Mutations in a minibinder against Paenibacillus YdeE

The target is YdeE, a predicted transcriptional regulator from Paenibacillus, or possibly one domain of it.

Target sequence: MNHVKPMVYEAKTLYGISLKHSLKEDQTEHLVDAMKAYVKQYAEPNYLIQIYISDDFTENTDFITFVGSDQSGHSDLNVLNIPKGEYLVFEHLGDESEIDLTHAEIQQYLKSQPITVTSNFDFEKWEPSTGKIFVFIPLDTAVIEAPDTIDKVQLLDIP

Starting binder sequence: MEEALRRFIEIHSAYVDPGIAEYYKEHFRNGTMSPRNLINLRRSIRANKKYTEEEKEEMLAFLTAYVEAAAAAR

The predicted pose of the binder on its target:
Amino acid sequence: MNHVKPMVYEAKTLYGISLKHSLKEDQTEHLVDAMKAYVKQYAEPNYLIQIYISDDFTENTDFITFVGSDQSGHSDLNVLNIPKGEYLVFEHLGDESEIDLTHAEIQQYLKSQPITVTSNFDFEKWEPSTGKIFVFIPLDTAVIEAPDTIDKVQLLDIP
Amino acid sequence: MEEALRRFIEIHSAYVDPGIAEYYKEHFRNGTMSPRNLINLRRSIRANKKYTEEEKEEMLAFLTAYVEAAAAAR
């Protein structure tokens, strides 16, 4: 089991970009890397937020990924606010390509506890100084409103 | 679907701890895999260099079929 620690996380303003995805139409295996590269022009990307539009398997299984930085903003970056609240924090062991293993352990942990997740998001914090990744699961009922998204074609410029 | 699931489990279980493999097997077989876990699983499969390109192709095809079947059951 990864290290599990509940904590109160103070509200945090992030500056980055958002992209809308679908479970049916994910053509974009390198989109997170492209989003990181875009943000890195302005600040070190150190957060990834996933915002879930639906928690069931409908024809439109859309979700939004935001990649951003807690450094000062820029007019080309959108603002996203992580609400203050209580979170479970899981340390991910391994690199980013294995992040699903931590999410699976989170689901096993949540099933073993009297915990029901009612929020519409979770996020990862990437610590550049240590190389560590932390996954945050909200314990409160918290909602992040869908941010403005960029066009996948503009990001990748695929002919 | 049964053959694609069998193949997915075969590939996946060679790369992950048995407890994790059994978690995914149980939820795929019972139709209880959450969309949130599937999103993260797909992202990881695409990024993971340990899988061969053929293995990635087979696993991703299964996930697409699973999403389509789950959506149709709703």

All structures and changes in binding described here come from prediction, not measurement.

The first variant changes binder Leu41 to Arg in helix 3, where the leucine rests against target Asp100. By the model, it is far less likely to bind than the starting design, which remains the baseline, meaning the best design so far. The arginine only grazes Asp100 and forms no salt bridge, suggesting that nonpolar fit matters more here than an opposite charge.

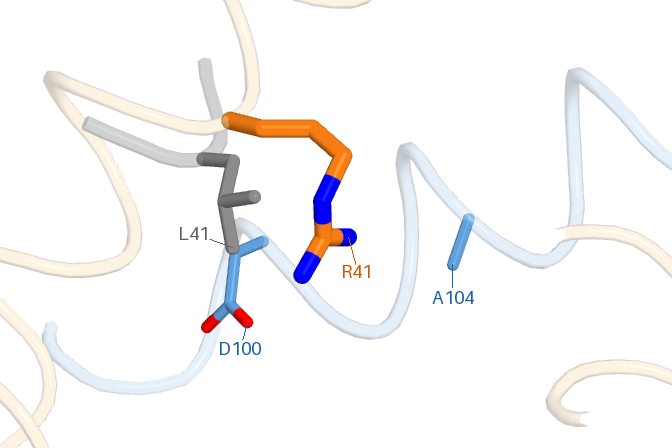
Leu41 to Arg near Asp100 and Ala104, with the old side chain gray, the new one orange and target residues blue. In every panel, a dashed line is a polar contact in that particular model; the text follows the consensus of the predictions, so the two can differ.

Binder Arg36 to Ser replaces a helix 3 residue that lies against target Tyr52, forms a salt bridge with Asp55 and hydrogen bonds to the Ser119 backbone. The variant is inferior by the score. Serine keeps only the Tyr52 contact, probably because it is too short for the polar partners.

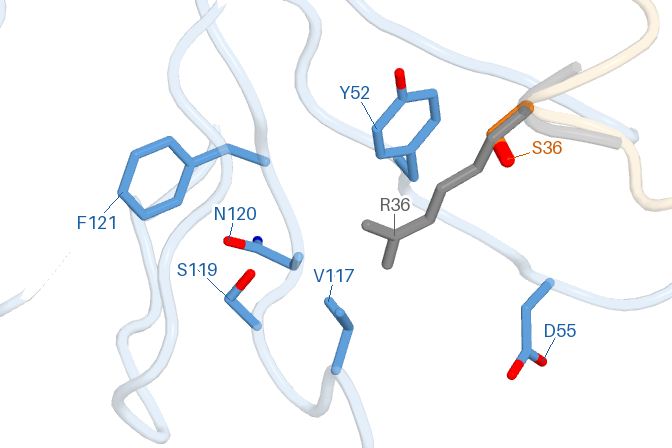
Arg36 to Ser near target Tyr52, Asp55 and Ser119.

In binder helix 4, Ala71 to Ile enlarges a residue that just brushes target Phe57, Thr58 and Glu59. This variant is more likely to bind, by the model, and becomes the baseline. Isoleucine settles against those residues and Lys24, apparently covering loop surface that alanine leaves open.

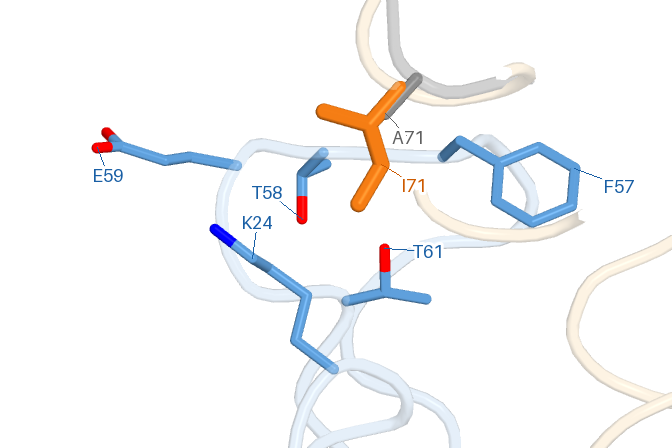
Ala71 to Ile near target Lys24, Phe57, Thr58 and Glu59.

Binder Arg36 to Ser is then applied to the Ile71 baseline, where the arginine still engages target Tyr52, Asp55 and Ser119. The score again rates the variant inferior. Only the Tyr52 contact survives, and a new salt bridge between binder Arg46 and target Glu29 does not appear to compensate.

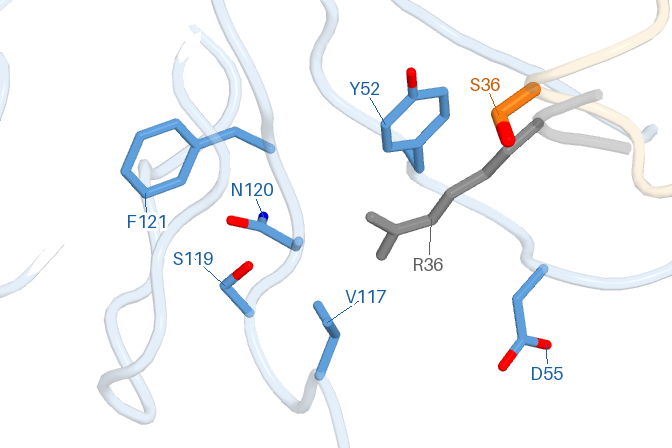
Arg36 to Ser near target Tyr52, Asp55, Ser119 and Phe121.

Binder Ile20 to Val shortens a helix 2 side chain that contacts target Leu101 and Ala104. The model finds the variant far less likely to bind. Valine keeps the same partners, so its own contacts do not explain the drop. Binder Tyr24 loses a hydrogen bond to target Asp100, and binder Ser44 one to the target Ser97 backbone, which may reflect a shift in how the helices sit.

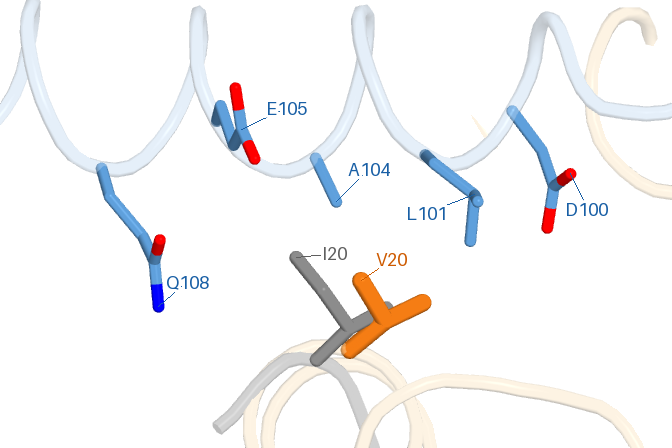
Ile20 to Val near target Asp100, Leu101 and Ala104.

Another variant combines binder Arg36 to Gln, Ala47 to Leu and Ala70 to Val. Arg36 has its usual partners, while Ala47 in helix 3 touches target Ser97 and Ala70 in helix 4 touches Phe57. By the score, the combination is inferior. Leu47 adds target Glu96 and Val70 stays on Phe57, but Gln36 retains only Tyr52. The lost arginine interactions are a plausible cause, although the mutations cannot be separated.

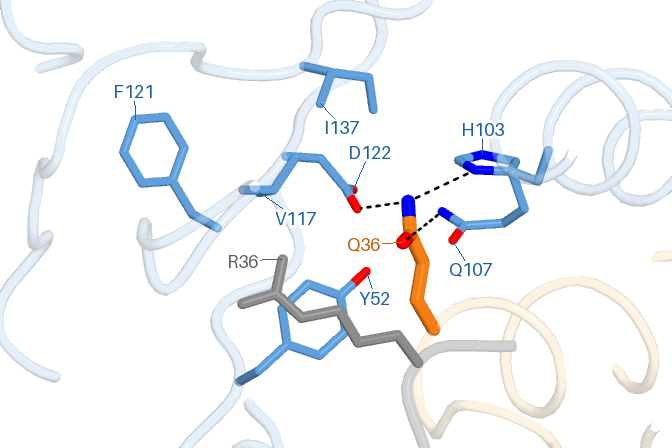
Arg36 to Gln near target Tyr52, Val117 and Phe121.

Binder Arg42 to Ile alters a helix 3 residue that leans on target Leu23 and hydrogen bonds to the Ser22 and Leu23 backbone. The variant is less likely to bind, by the model. Isoleucine hardly reaches Leu23 and has no side-chain donor, so the site seems to favor a long polar residue.

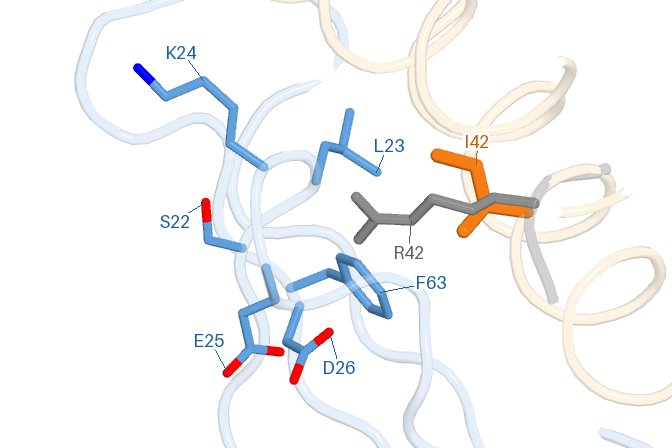
Arg42 to Ile near target Ser22, Leu23 and Lys24.

In the loop after helix 3, binder Lys50 to Tyr replaces the salt-bridge partner of target Glu98. The result is inferior by the score. Tyrosine finds no lasting contact, which suggests that positive charge is what serves beside this acidic loop.

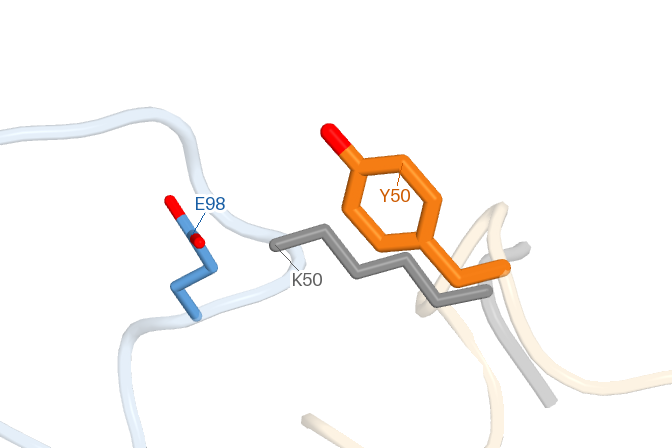
Lys50 to Tyr near target Glu98.

Binder Ile39 to Leu, Arg43 to Leu and Ala47 to Tyr are made together in helix 3. Ile39 sits against target Leu23, Tyr52 and Phe63, Arg43 touches Leu48 and pairs with Glu124, and Ala47 touches Ser97. The model rates this variant far less likely to bind. Leu39 keeps the same partners, Tyr47 moves to target Glu96, and Leu43 only skims Gln50. The missing salt bridge may contribute, as may the hydrogen bond lost between binder Asn40 and target Gln50.

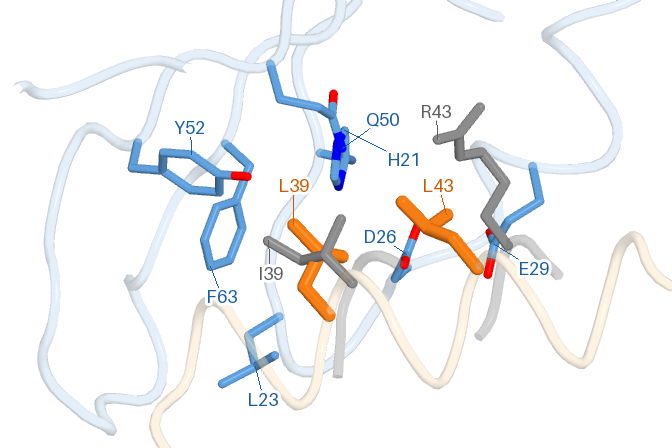
Ile39 to Leu and Arg43 to Leu near target Leu23, Gln50, Tyr52 and Phe63.

The next variant carries binder Pro35 to Tyr, Arg36 to Asn and Thr64 to Ser. Pro35, early in helix 3, contacts target Asp55, Asp56, Phe57 and Thr61. Arg36 engages Tyr52, Asp55 and Ser119, and Thr64 in helix 4 grazes Asp26. The score places the variant below the baseline, as inferior. Tyr35 extends to target Leu23, Tyr52 and Ser54 and hydrogen bonds to the Thr61 and Asp62 backbone, but Asn36 keeps only Tyr52 and Ser64 has no stable partner. Losing the arginine could mask a benefit from the tyrosine.

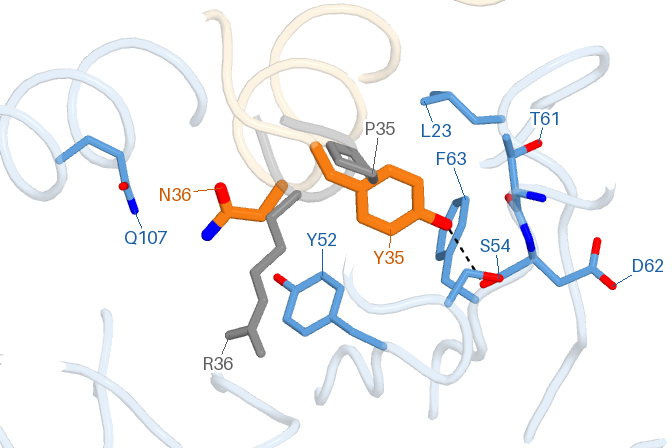
Pro35 to Tyr and Arg36 to Asn near target Leu23, Tyr52, Thr61 and Asp62.

Binder Ala47 to Val puts a branched side chain where alanine touches target Ser97. By the model, the variant is less likely to bind. Valine gains no partner, and binder Ser44 loses its hydrogen bond to the Ser97 backbone. Branching so close to the main chain may disturb the helix without adding useful reach.

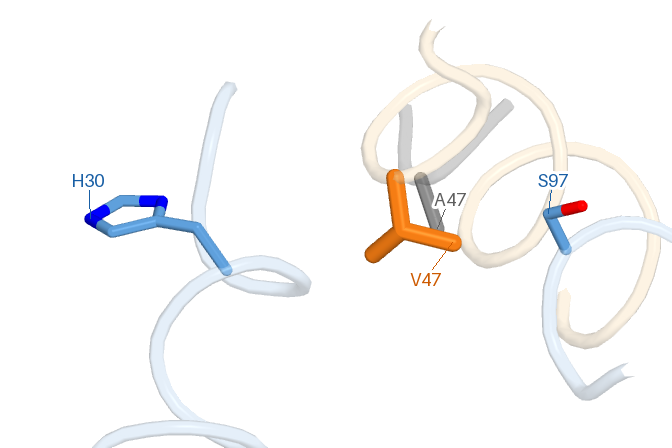
Ala47 to Val near target His30 and Ser97.

Binder Arg36 to Ser is next combined with Asn40 to Leu and Ser44 to Asp, all in helix 3. Arg36 has the partners already described, Asn40 hydrogen bonds to target Gln50 and His103, and Ser44 to the Asp100 side chain and the backbone of Ser97, Ile99 and Asp100. The variant is far inferior by the score. The model cannot place it reliably on the target, so its contacts are unknown. Leucine cannot make the asparagine's hydrogen bonds, and aspartate would be expected to repel Asp100, but neither effect is isolated.

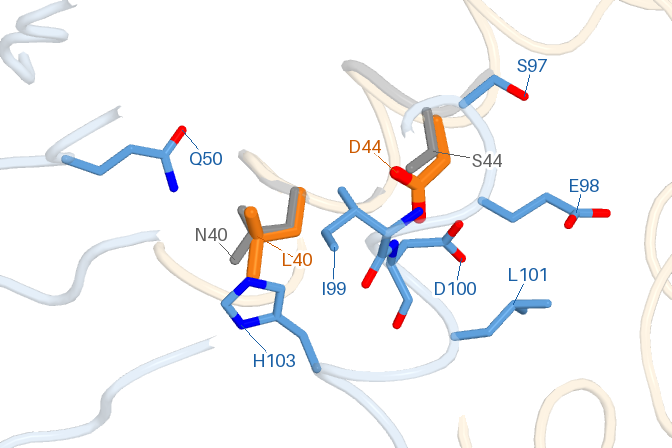
Ser44 to Asp and Asn40 to Leu, overlaid on the earlier design's pose, near target Gln50, Ser97, Asp100 and His103.

A further variant changes binder His12 to Tyr, His27 to Glu and Pro35 to Tyr. The histidines, in helices 1 and 2, have no consistent contact with the target, and Pro35 lies along the loop from target Asp55 to Thr61. The model judges the variant more likely to bind, and all three mutations enter the baseline. Tyr12 hydrogen bonds to target Asp100, Glu27 forms a salt bridge with Lys111, and Tyr35 spreads onto Leu23, Tyr52 and Ser54, this time with binder Arg36 intact. Each adds interactions, so the gain cannot be assigned to any one.

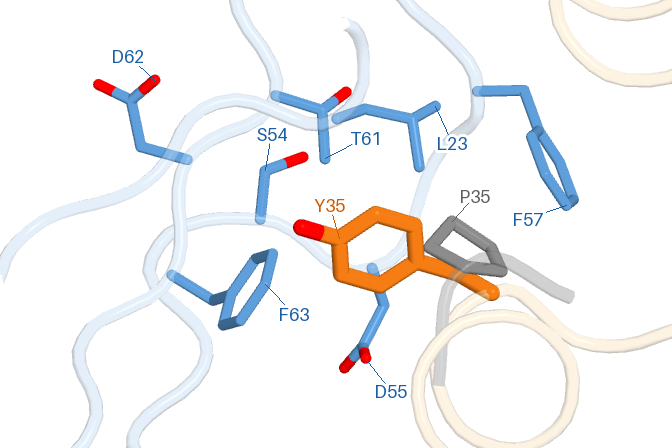
Pro35 to Tyr near target Leu23, Ser54, Phe57 and Thr61.

Binder Ile45 to Val, Ala47 to Leu and Thr64 to Ser are tested together. Ile45 in helix 3 and Thr64 have no regular partner on the target, while Ala47 now touches target Glu29 and Ser97. The variant is superior by the score and becomes the baseline. Leu47 reaches target His30, Val32, Glu96 and Ser97, Ser64 hydrogen bonds to Gln27, and Val45 stays out of contact. Leucine may supply the reach that valine lacks at position 47. However, Leu47 and Ser64 each appear earlier in inferior variants lacking Arg36, and neither is tested alone.

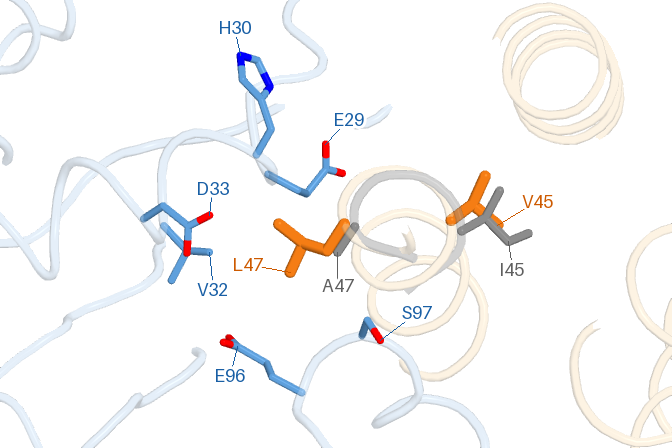
Ala47 to Leu and Ile45 to Val near target His30, Val32, Glu96 and Ser97.

At the binder's C terminus, Arg74 to His replaces a residue that forms a salt bridge with target Asp56, touches Phe57 and hydrogen bonds to its backbone. The variant is about equal by the score, and the baseline keeps arginine. Histidine lies against target Asp56, Phe57 and Thr58, which may offset the lost polar interactions.

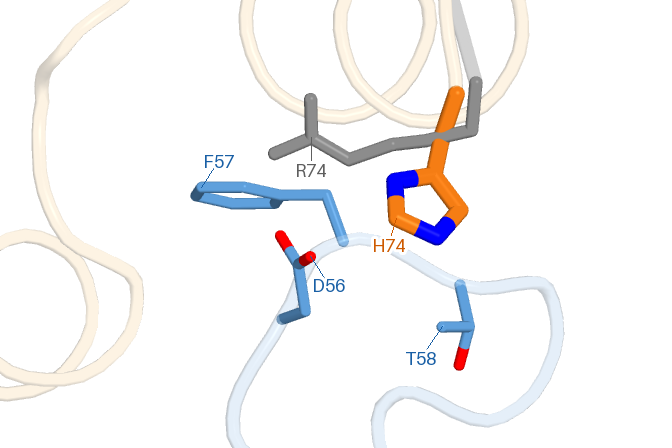
Arg74 to His near target Asp56, Phe57 and Thr58.

Binder Arg36 to Ser, Leu41 to Ala and Arg43 to Leu are combined in helix 3. Arg36 engages target Tyr52, Asp55 and Ser119, Leu41 touches Asp100, and Arg43 contacts Glu29 and Leu48 while pairing with Glu96 and Glu124. This variant is far less likely to bind, by the model. Ser36 keeps only Tyr52, Ala41 loses contact, and Leu43 merely brushes Gln50. The losses probably add up, since they remove both charge pairing and packing.

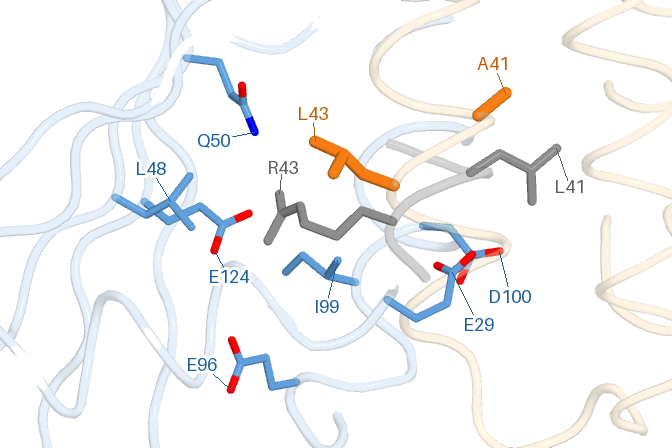
Arg43 to Leu and Leu41 to Ala near target Leu48, Glu96, Asp100 and Glu124.

The best design overall carries His12 to Tyr, His27 to Glu, Pro35 to Tyr, Ile45 to Val, Ala47 to Leu, Thr64 to Ser and Ala71 to Ile. It is far superior to the starting design by the score, and its interface is predicted with confidence.

Final binder sequence: MEEALRRFIEIYSAYVDPGIAEYYKEEFRNGTMSYRNLINLRRSVRLNKKYTEEEKEEMLAFLSAYVEAAIAAR

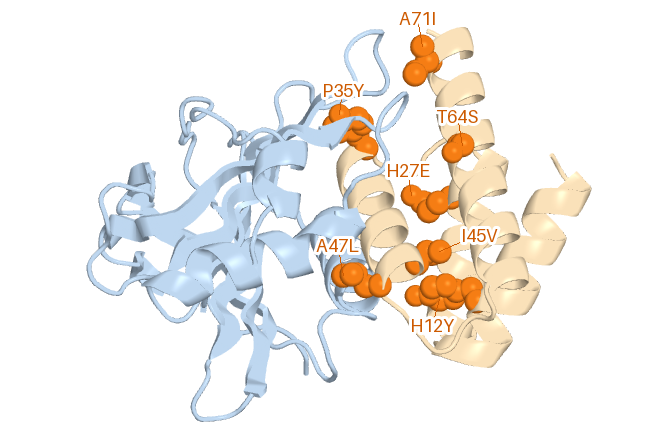
The final complex, with the target pale blue, the binder pale orange and side chains that differ from the start as orange spheres.

Against this largely acidic site, the predictions favor long, positively charged side chains on and just after binder helix 3. These are Arg36 for target Asp55 and Ser119, Arg42 for the Ser22 and Leu23 backbone, and Lys50 for Glu98. Binder Arg43, facing target Glu96 and Glu124, and the hydrogen-bonding Asn40 and Ser44 also appear worth keeping, although they are changed only in combinations.

The predictions also favor well-fitted nonpolar residues, with binder Ile20 against target Leu101 and Ala104, Leu41 against Asp100, and Ile71 on the Phe57 loop. Binder Tyr12, Glu27, Tyr35, Leu47 and Ser64 extend the interface but are supported only in groups, while position 74 accepts arginine or histidine. By the model, the changes to avoid are shorter or uncharged replacements at binder positions 36, 42 and 50, arginine at 41, valine at 20 or 47, and probably an acid at 44.